Client: A tryptophan sits on a helix beside the loops that form this site, in a heme-degrading domain-containing protein from Micrococcaceae. How should a 63-residue minibinder meet that surface?

The target sequence is: MEGSLEASIARIEAEVRELQFPGFSLDDALNLGLLLVELGKERSLPIAIDITKGEQVLFHVALPGATPDNGHWIRAKQRTAARYEVPSLLVGLRGRLGGGRIEDNAWFDQSRYAAHGGAFPIYVTGVGAVATVTVSGLPQLQDHDLVVEALRDILGSSLRD

The starting binder is: MIKVTVEGKEFEFAKGTSVNNVVEQLEHAFGVDFEIDESRANEKTEEAIEKVAEEIAEQLRRQ

Modelled complex:
């Protein structure tokens, strides 16, 4: 990760600009969730997957090997992504600018928020962030990258049709 | 339950927890990324969990 903190931030910012939906229906949430299940099962990943819009859970599953702690981290990461309206990994990386960590601040409530990879806002063009997709169960960079892979695939498949 | 101590903090993991999940939890606790041997990431034994916890402790000491 340390090739350049700034380069890593720029890469995530580019992912945010790239991964925009024209709209986000309940069918879109179902299809995204099922794609993540397919990837997790194919690779035997011990993950939990969640898609939530505000207080409404649109999709949630725990694959074999997931633990109750994954549920806790999903909610904490999703709160962070919703609060800052950027991926939870980006919040953490930006917090490292200047040599510290966002978790070192007394105002950052670690009991409710996690600035670690795995939660990504669902952005709708012309609207902004409307929901959050979250994965927990892997090291944080892999959680983030799996979500990005699924989003990119869904958006690429729609464009091809 | 499998109990490990990493840099003065105690952690408990259910028997059968994979190394993948252990690393995620330790990353949350310490706020940094850790390097792991990916060939062992799906191991679930107490020995594997204890070994990855020690490897992570070494990474923390080298920060």
């Amino acid at each position: 990760m340390e090739g350049s903190l700034e380069a890593s931030i720029a890469r995530i910012e580019a992912e945010v600009r790239e991964l925009q939906f024209p709209g986000f229906s309940l069918d879109d949430a179902l299809n995204l969730g099922l794609l993540l299940v397919e990837l997790g099962k194919e690779r035997s990943l011990p993950i939990a997957i969640d898609i939530t819009k505000g207080e409404q859970v649109l999709f949630h599953v725990a694959l074999p090997g997931a633990t109750p702690d994954n549920g806790h981290w999903i909610r904490a990461k999703q709160r962070t992504a919703a609060r800052y309206e950027v991926p939870s990994l980006l919040v953490g990386l930006r917090g490292r600018l200047g040599g510290g960590r966002i978790e070192d601040n007394a105002w950052f409530d670690q009991s409710r928020y996690a600035a670690h990879g795995g939660a990504f806002p669902i952005y709708v063009t012309g609207v902004g962030a409307v929901a959050t997709v979250t994965v927990s169960g892997l090291p944080q960079l892999q959680d983030h990258d799996l979500v990005v892979e699924a989003l990119r695939d869904i958006l690429g498949s729609s464009l091809r049709d | 339950m499998i109990k490990v101590t990493v840099e003065g903090k105690e952690f408990e993991f259910a028997k059968g927890t994979s190394v993948n999940n252990v690393v995620e939890q330790l990353e949350h606790a310490f706020g940094v990324d850790f390097e792991i041997d990916e060939s062992r990431a799906n191991e679930k034994t107490e020995e594997a969990i204890e070994k990855v916890a020690e490897e992570i402790a070494e990474q923390l000491r080298r920060q």

Consultant: All structures and outcomes here are computed, and none is measured in an assay. Each variant is compared with the reference, the best design so far. Swaps are always in the binder, and residues numbered 43 or higher in this discussion are the target's.

Client: What about Asn20Gly + Glu38Pro? Asn20, in helix 1, packs against the target's Pro46, Leu138 and Pro139, while Glu38, in helix 2, grazes Gln142.

Consultant: The pair comes out ahead in the prediction and becomes the reference. Gly20 skims the Gly137 to Pro139 loop, and Pro38 grazes Gln142. The binder's Ile36 gains contacts with Pro139 and Gln142, though Asn21, Glu24 and Phe30 lose hydrogen bonds. Glycine may let the helix settle closer, but neither swap can take sole credit.

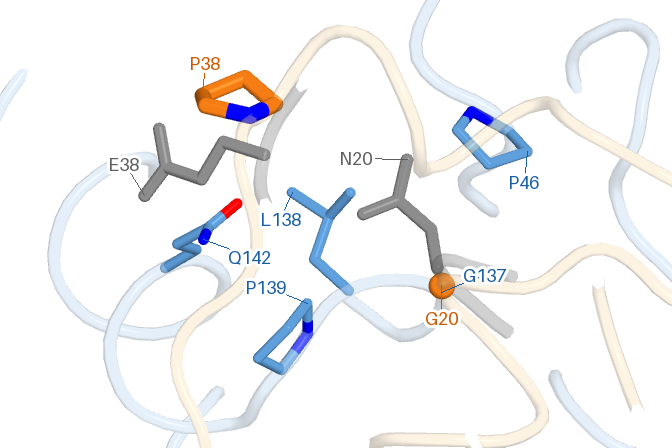
Asn20Gly + Glu38Pro near Pro46, Pro139 and Gln142, with old side chains gray, new ones orange and target residues blue. Dashes in these pictures mark polar contacts in a single prediction; the description keeps to bonds found in a majority of the models.

Client: And Asp33Thr? This loop aspartate forms a salt bridge with Arg96, hydrogen-bonds to Gln140 and rests on Leu141.

Consultant: It is predicted to be advantageous and is carried forward. Threonine gives up the salt bridge but keeps the other contacts, and the binder's Val32 backbone gains a bond to Gln140. A hydroxyl with a methyl plausibly suits this partly greasy patch better than a charge.

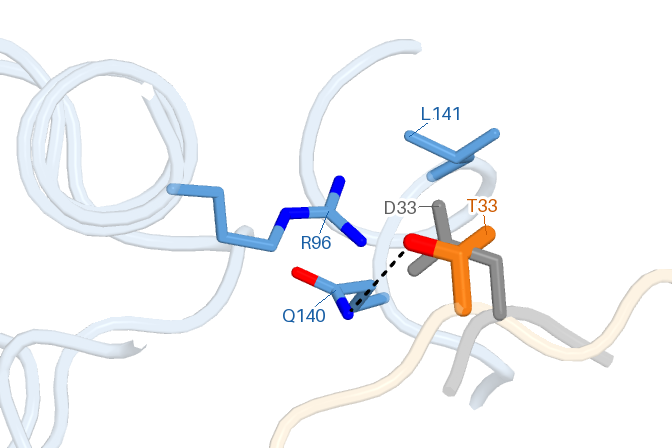
Asp33Thr with Arg96, Gln140 and Leu141.

Client: His28, in helix 1, lies against the target's Trp73 and His116. How does His28Asn fare?

Consultant: It is predicted to be tolerated, without gain, so histidine stays. Asparagine touches both rings and hydrogen-bonds to His116, while the binder's Asn21 loses some contacts. A ring seems dispensable here.

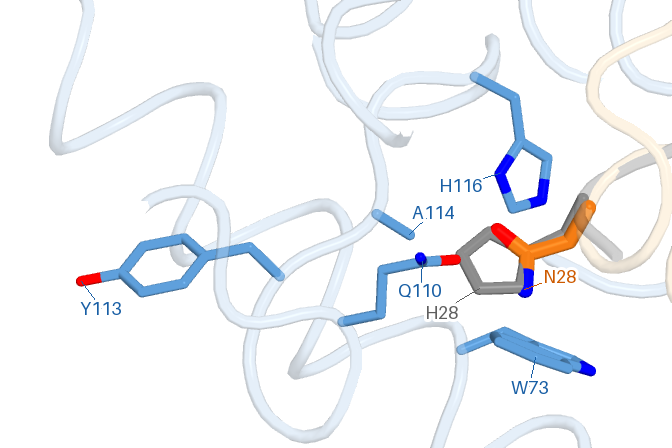
His28Asn beside Trp73 and His116.

Client: What of Glu27Ser? Glu27, also in helix 1, lies across Pro139 and Gln140 and bonds to the latter's backbone.

Consultant: It falls far behind in the prediction, with no reliable placement on the target. Serine is probably too short to cover the proline and reach that backbone.

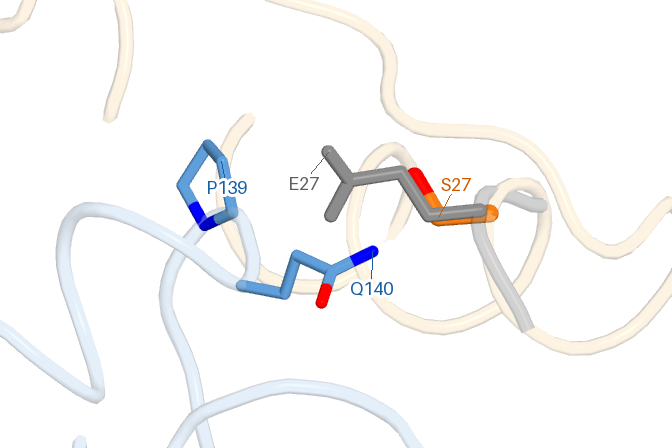
Glu27Ser with Pro139 and Gln140.

Client: Asn21, in helix 1, hydrogen-bonds to Asn70 and the Pro46 backbone, and meets Gly137 through packing and a backbone bond. What does Asn21Gln do?

Consultant: It strongly outperforms in silico, giving a new reference. Glutamine keeps the bonds to Asn70 and Pro46, loses the one to Gly137 and adds packing on Pro46. The binder's Pro38 and Ala41 now rest on Gln142 and Pro139. Better seating of helix 2 may contribute, but these modest changes hardly explain so large a gain.

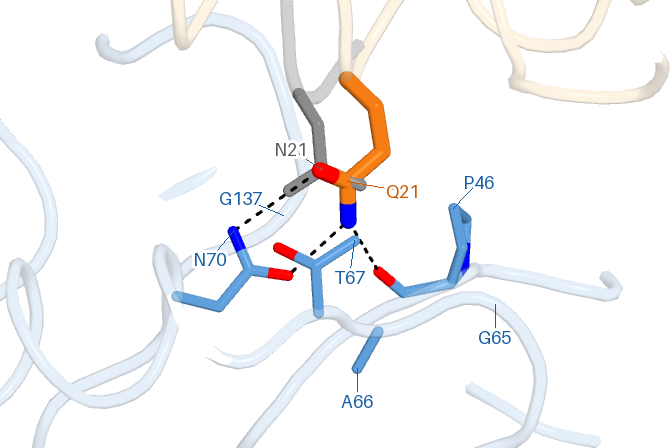
Asn21Gln among Pro46, Asn70 and Gly137.

Client: How about Glu24Asn? Glu24, in helix 1, pairs with Lys77, hydrogen-bonds to Asn70, Ser136 and the Gly137 backbone, and touches Trp73 and Leu138. It also sits near the like-charged Asp143.

Consultant: The swap is expected to reduce affinity. Asparagine bonds to Asn70, Asp143 and the Leu138 backbone, but loses Lys77, Ser136 and Trp73. The salt bridge apparently outweighs any repulsion from Asp143.

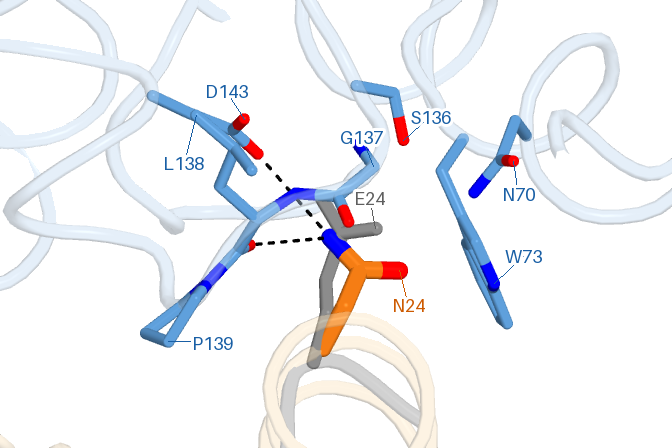
Glu24Asn among Asn70, Trp73, Ser136 and Asp143.

Client: And Glu24Asn + Gly31Ser? Besides altering the Lys77 partner, that changes a loop glycine that brushes Arg101 and His116.

Consultant: This variant underperforms badly in silico and has no dependable pose. It fares worse than Glu24Asn alone, so serine may add harm, perhaps by straining a turn that suits glycine.

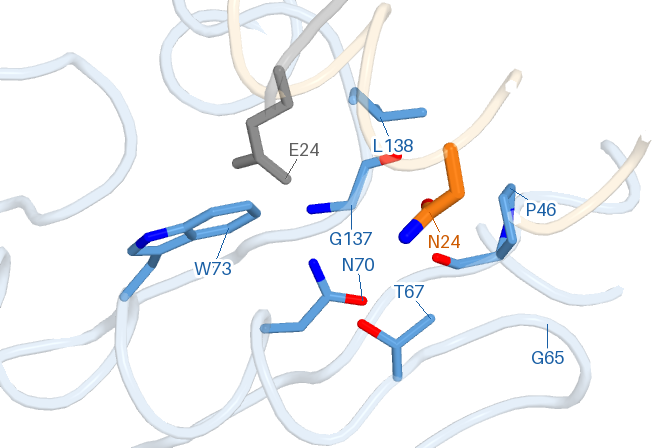
Glu24Asn from the double variant, overlaid on the reference pose near Asn70, Trp73 and Gly137.

Client: What if Glu24His puts a ring where the glutamate meets Lys77 and Ser136?

Consultant: That is predicted to be very damaging. Histidine packs on Trp73 and the Ser136 to Leu138 stretch, and bonds to Ser136 and Asp143, but loses Lys77 and Asn70. Filling the space seems no substitute for negative charge.

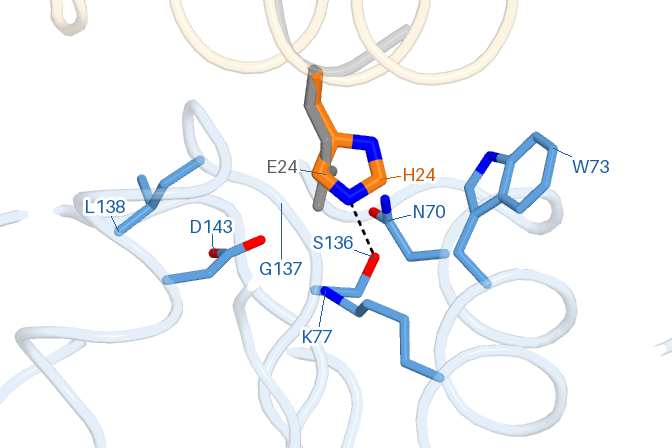
Glu24His among Trp73, Lys77, Ser136 and Asp143.

Client: Val23, in helix 1, rests on the target's Pro139. What happens with Val23Leu?

Consultant: It comes out far behind in the prediction, and its placement is uncertain. The longer side chain probably crowds the proline or the binder's own core.

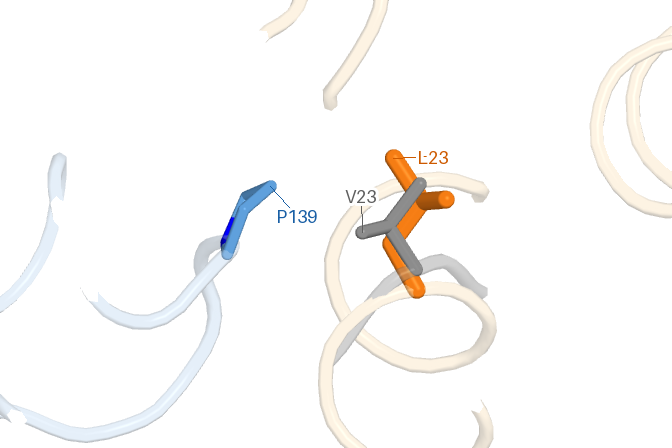
Val23Leu beside Pro139.

Client: What about Glu27Tyr, at the glutamate that covers Pro139 and bonds to the Gln140 backbone?

Consultant: Affinity is expected to drop sharply, and no convincing complex emerges. Tyrosine can stack on proline, but may be too bulky and rigid to make that bond. With serine also disfavored, glutamate's reach and carboxylate both seem to matter.

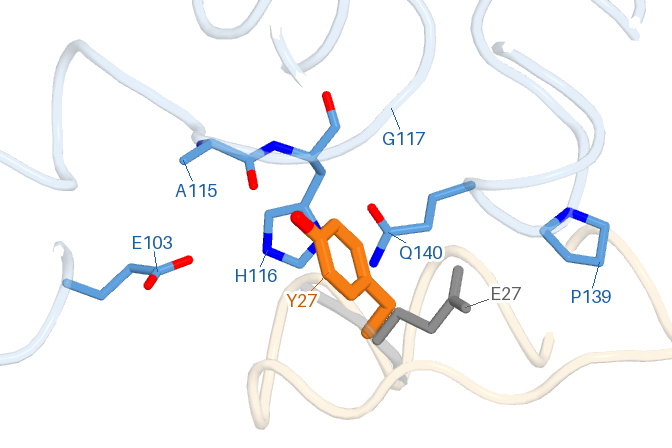
Glu27Tyr overlaid on the reference pose near His116, Pro139 and Gln140.

Client: Ala41, in helix 2, also touches Pro139. How does Ala41Lys do?

Consultant: It underperforms by a wide margin in silico, leaving no trustworthy pose. A long, charged side chain likely fits poorly in a close nonpolar contact suited to a methyl.

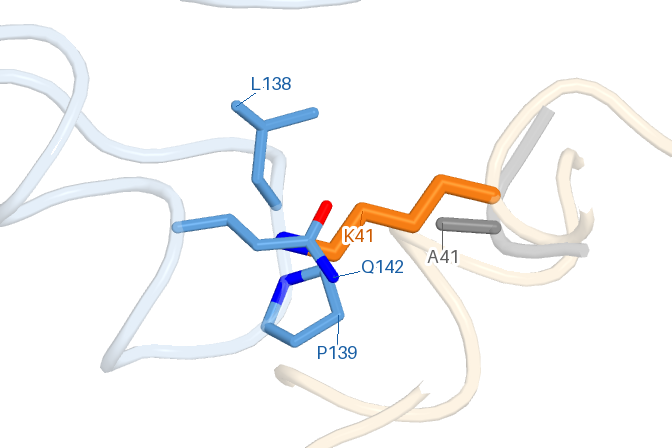
Ala41Lys overlaid on the reference pose near Leu138, Pro139 and Gln142.

Client: And Phe30Ile? This helix 1 residue only brushes Arg101.

Consultant: It comes out behind in the prediction, although its backbone now hydrogen-bonds to Arg101. The contacts don't explain the loss; phenylalanine may support the binder's own fold.

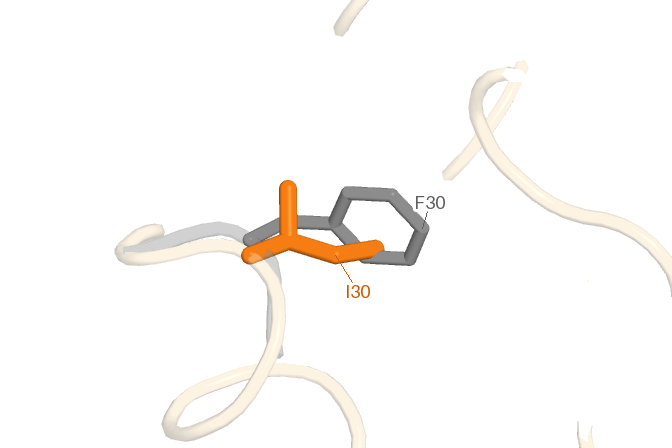
Phe30Ile, with no target residue close enough to be drawn.

Client: Glu24Gln keeps the length of the side chain that pairs with Lys77 and bonds to Asn70 and Ser136. What is the outcome?

Consultant: It is predicted to be severely damaging, with no well-defined binding position. Glutamine has nearly glutamate's shape but no charge, which points to the Lys77 salt bridge. Why asparagine suffers less is unclear.

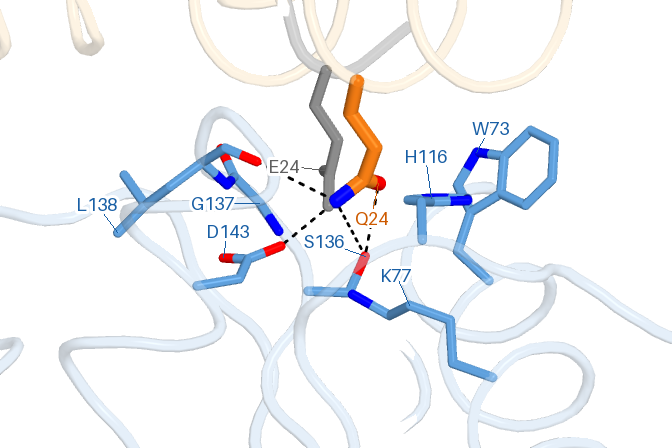
Glu24Gln among Trp73, Lys77, Ser136 and Asp143.

Client: What of Gly20Ala + Ile36Arg? Gly20 skims Gly137 to Pro139, while the loop residue Ile36 packs on Pro139 and bonds through its backbone to Gln142.

Consultant: Together they are expected to reduce affinity greatly, and the binder cannot be placed reliably. Both add bulk near Pro139, and arginine adds charge, but this variant cannot apportion blame.

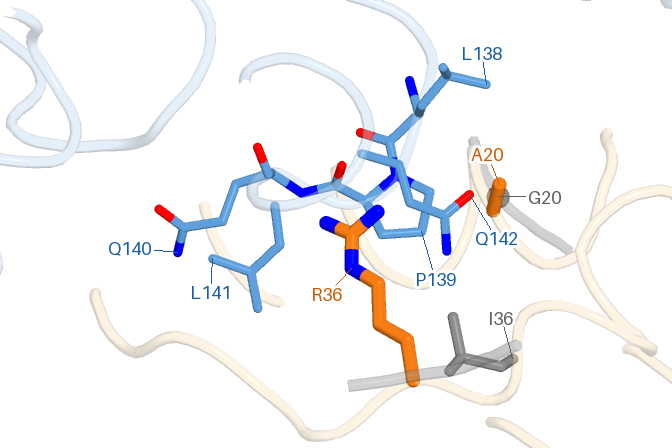
Gly20Ala + Ile36Arg overlaid on the reference pose near Leu138, Pro139 and Gln142.

Client: And Gly20Ala alone, where glycine faces that same target loop?

Consultant: It too lands far behind in the prediction, without a credible pose. The added methyl suffices, so the arginine's effect remains unknown. The fit here seems very tight, although the starting design accommodates asparagine, perhaps by sitting differently.

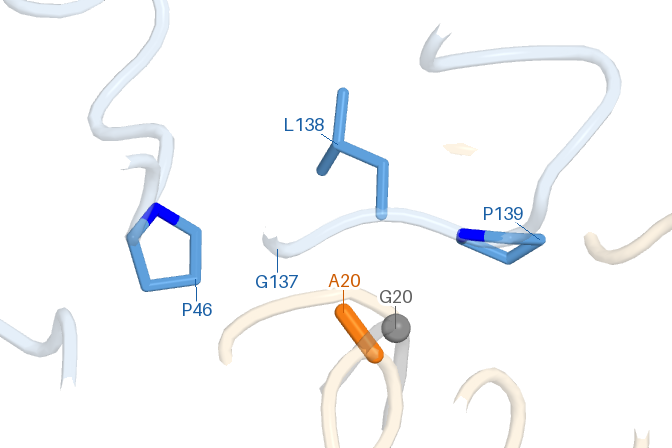
Gly20Ala beside Pro46, Gly137, Leu138 and Pro139.

Client: Gln21 bonds to Asn70 and the Pro46 backbone and packs on Pro46 and Gly137. How does Gln21Ser compare?

Consultant: It is roughly level in silico, so glutamine remains. Serine keeps the Asn70 bond and makes a backbone bond with Gly137, while the binder's Ser18 picks up Pro46 and Glu24's contacts shift. Length alone therefore seems not to explain glutamine's advantage over asparagine.

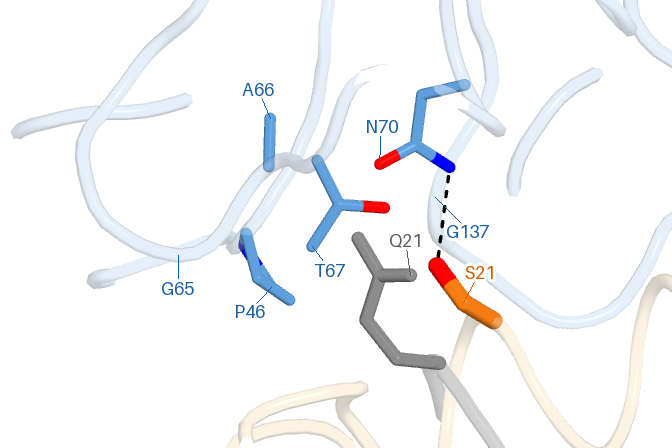
Gln21Ser among Pro46, Asn70 and Gly137.

Client: What about Gln21Lys + Thr33Ile? Gln21 links Pro46 and Asn70, and Thr33 bonds to Gln140 while resting on Leu141.

Consultant: The combination heavily underperforms in silico. Lysine still touches Pro46 and bonds to Asn70 but loses the Pro46 backbone bond. Isoleucine packs on Arg96 and Leu141 without bonding to Gln140, and the binder's Glu24 loses its salt bridge to Lys77. Those lost polar contacts could explain it, with either swap responsible.

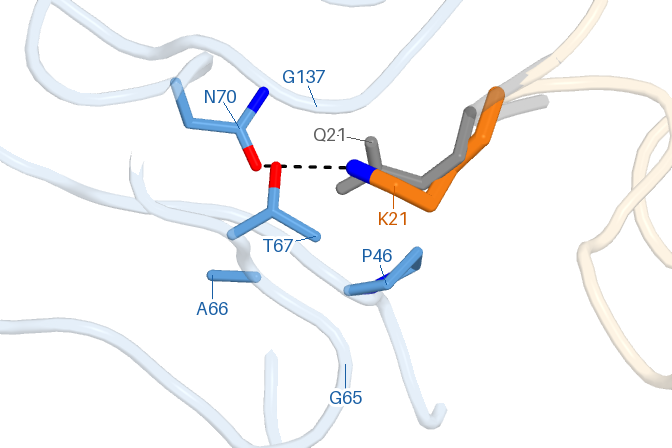
Gln21Lys from the double variant, near Pro46, Asn70 and Gly137.

Client: Gln25, in helix 1, lies against the target's Trp73. What does Gln25Lys bring?

Consultant: It is expected to enhance affinity and becomes the reference. Lysine keeps the Trp73 contact and adds a salt bridge to Asp69. Its hydrocarbon stem likely suits the ring while its charged tip reaches the acid.

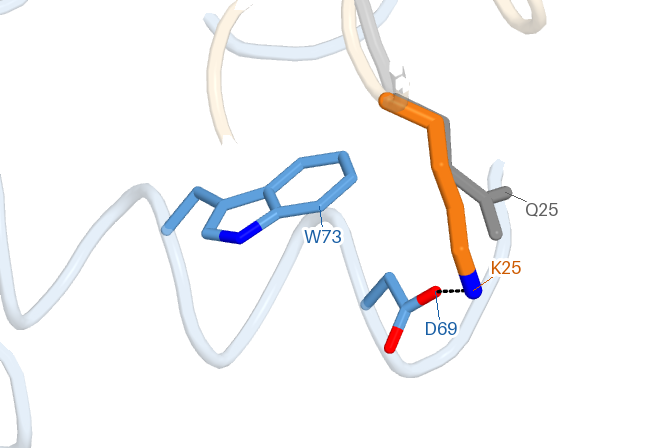
Gln25Lys with Asp69 and Trp73.

Client: And Pro38Glu + Asn42Lys, both in helix 2? Pro38 packs on Gln142, and Asn42 grazes the target's Arg43 and Leu45.

Consultant: The pair is predicted to be tolerated, with no clear gain, and is not kept. Glu38 only brushes Gln142, Lys42 bonds to the Arg43 backbone, and the binder's Gln21 adds a bond to the Gly65 backbone. The swaps may offset each other or simply matter little.

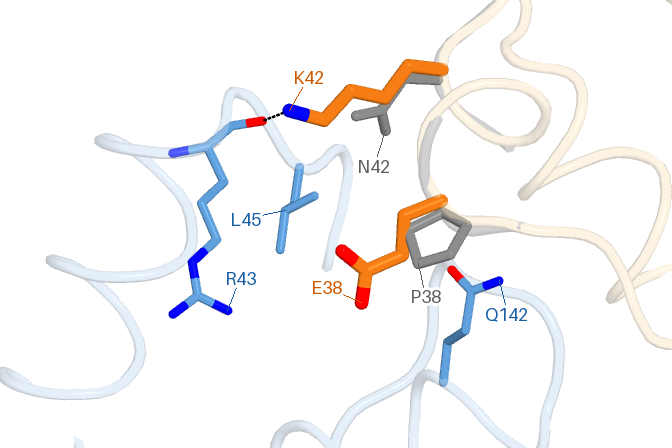
Pro38Glu + Asn42Lys near Arg43, Leu45 and Gln142.

Client: Which design is best overall?

Consultant: The one carrying Asn20Gly + Asn21Gln + Gln25Lys + Asp33Thr + Glu38Pro. It comes out far ahead of the start in the prediction, with a confidently modelled interface.

Its sequence is: MIKVTVEGKEFEFAKGTSVGQVVEKLEHAFGVTFEIDPSRANEKTEEAIEKVAEEIAEQLRRQ

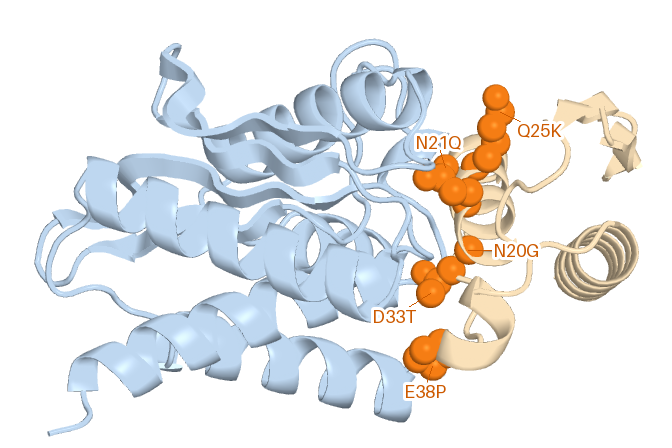
The whole final complex, with the target pale blue, the binder pale orange and side chains that differ from the start as orange spheres.

Client: What does this target want from a binder?

Consultant: The predictions favor a close fit around the target's Pro139, with no side chain at binder position 20, compact nonpolar ones at Val23 and Ala41, and Ile36 packed alongside. Glu27 covers that proline and reaches the Gln140 backbone, while Thr33 offers a hydroxyl to Gln140 and packing to Leu141.

On the helical side of the site, they favor an acid, Glu24, facing Lys77, and a base, Lys25, lying over Trp73 toward Asp69. Position 21 suits glutamine or serine bonding to Asn70. Positions 28, 38 and 42 appear more forgiving.

They disfavor added bulk at 20, 23 or 41, loss of the negative charge at 24, and a short or aromatic residue at 27. Phe30, and probably Gly31, are best retained despite their light contact with the target.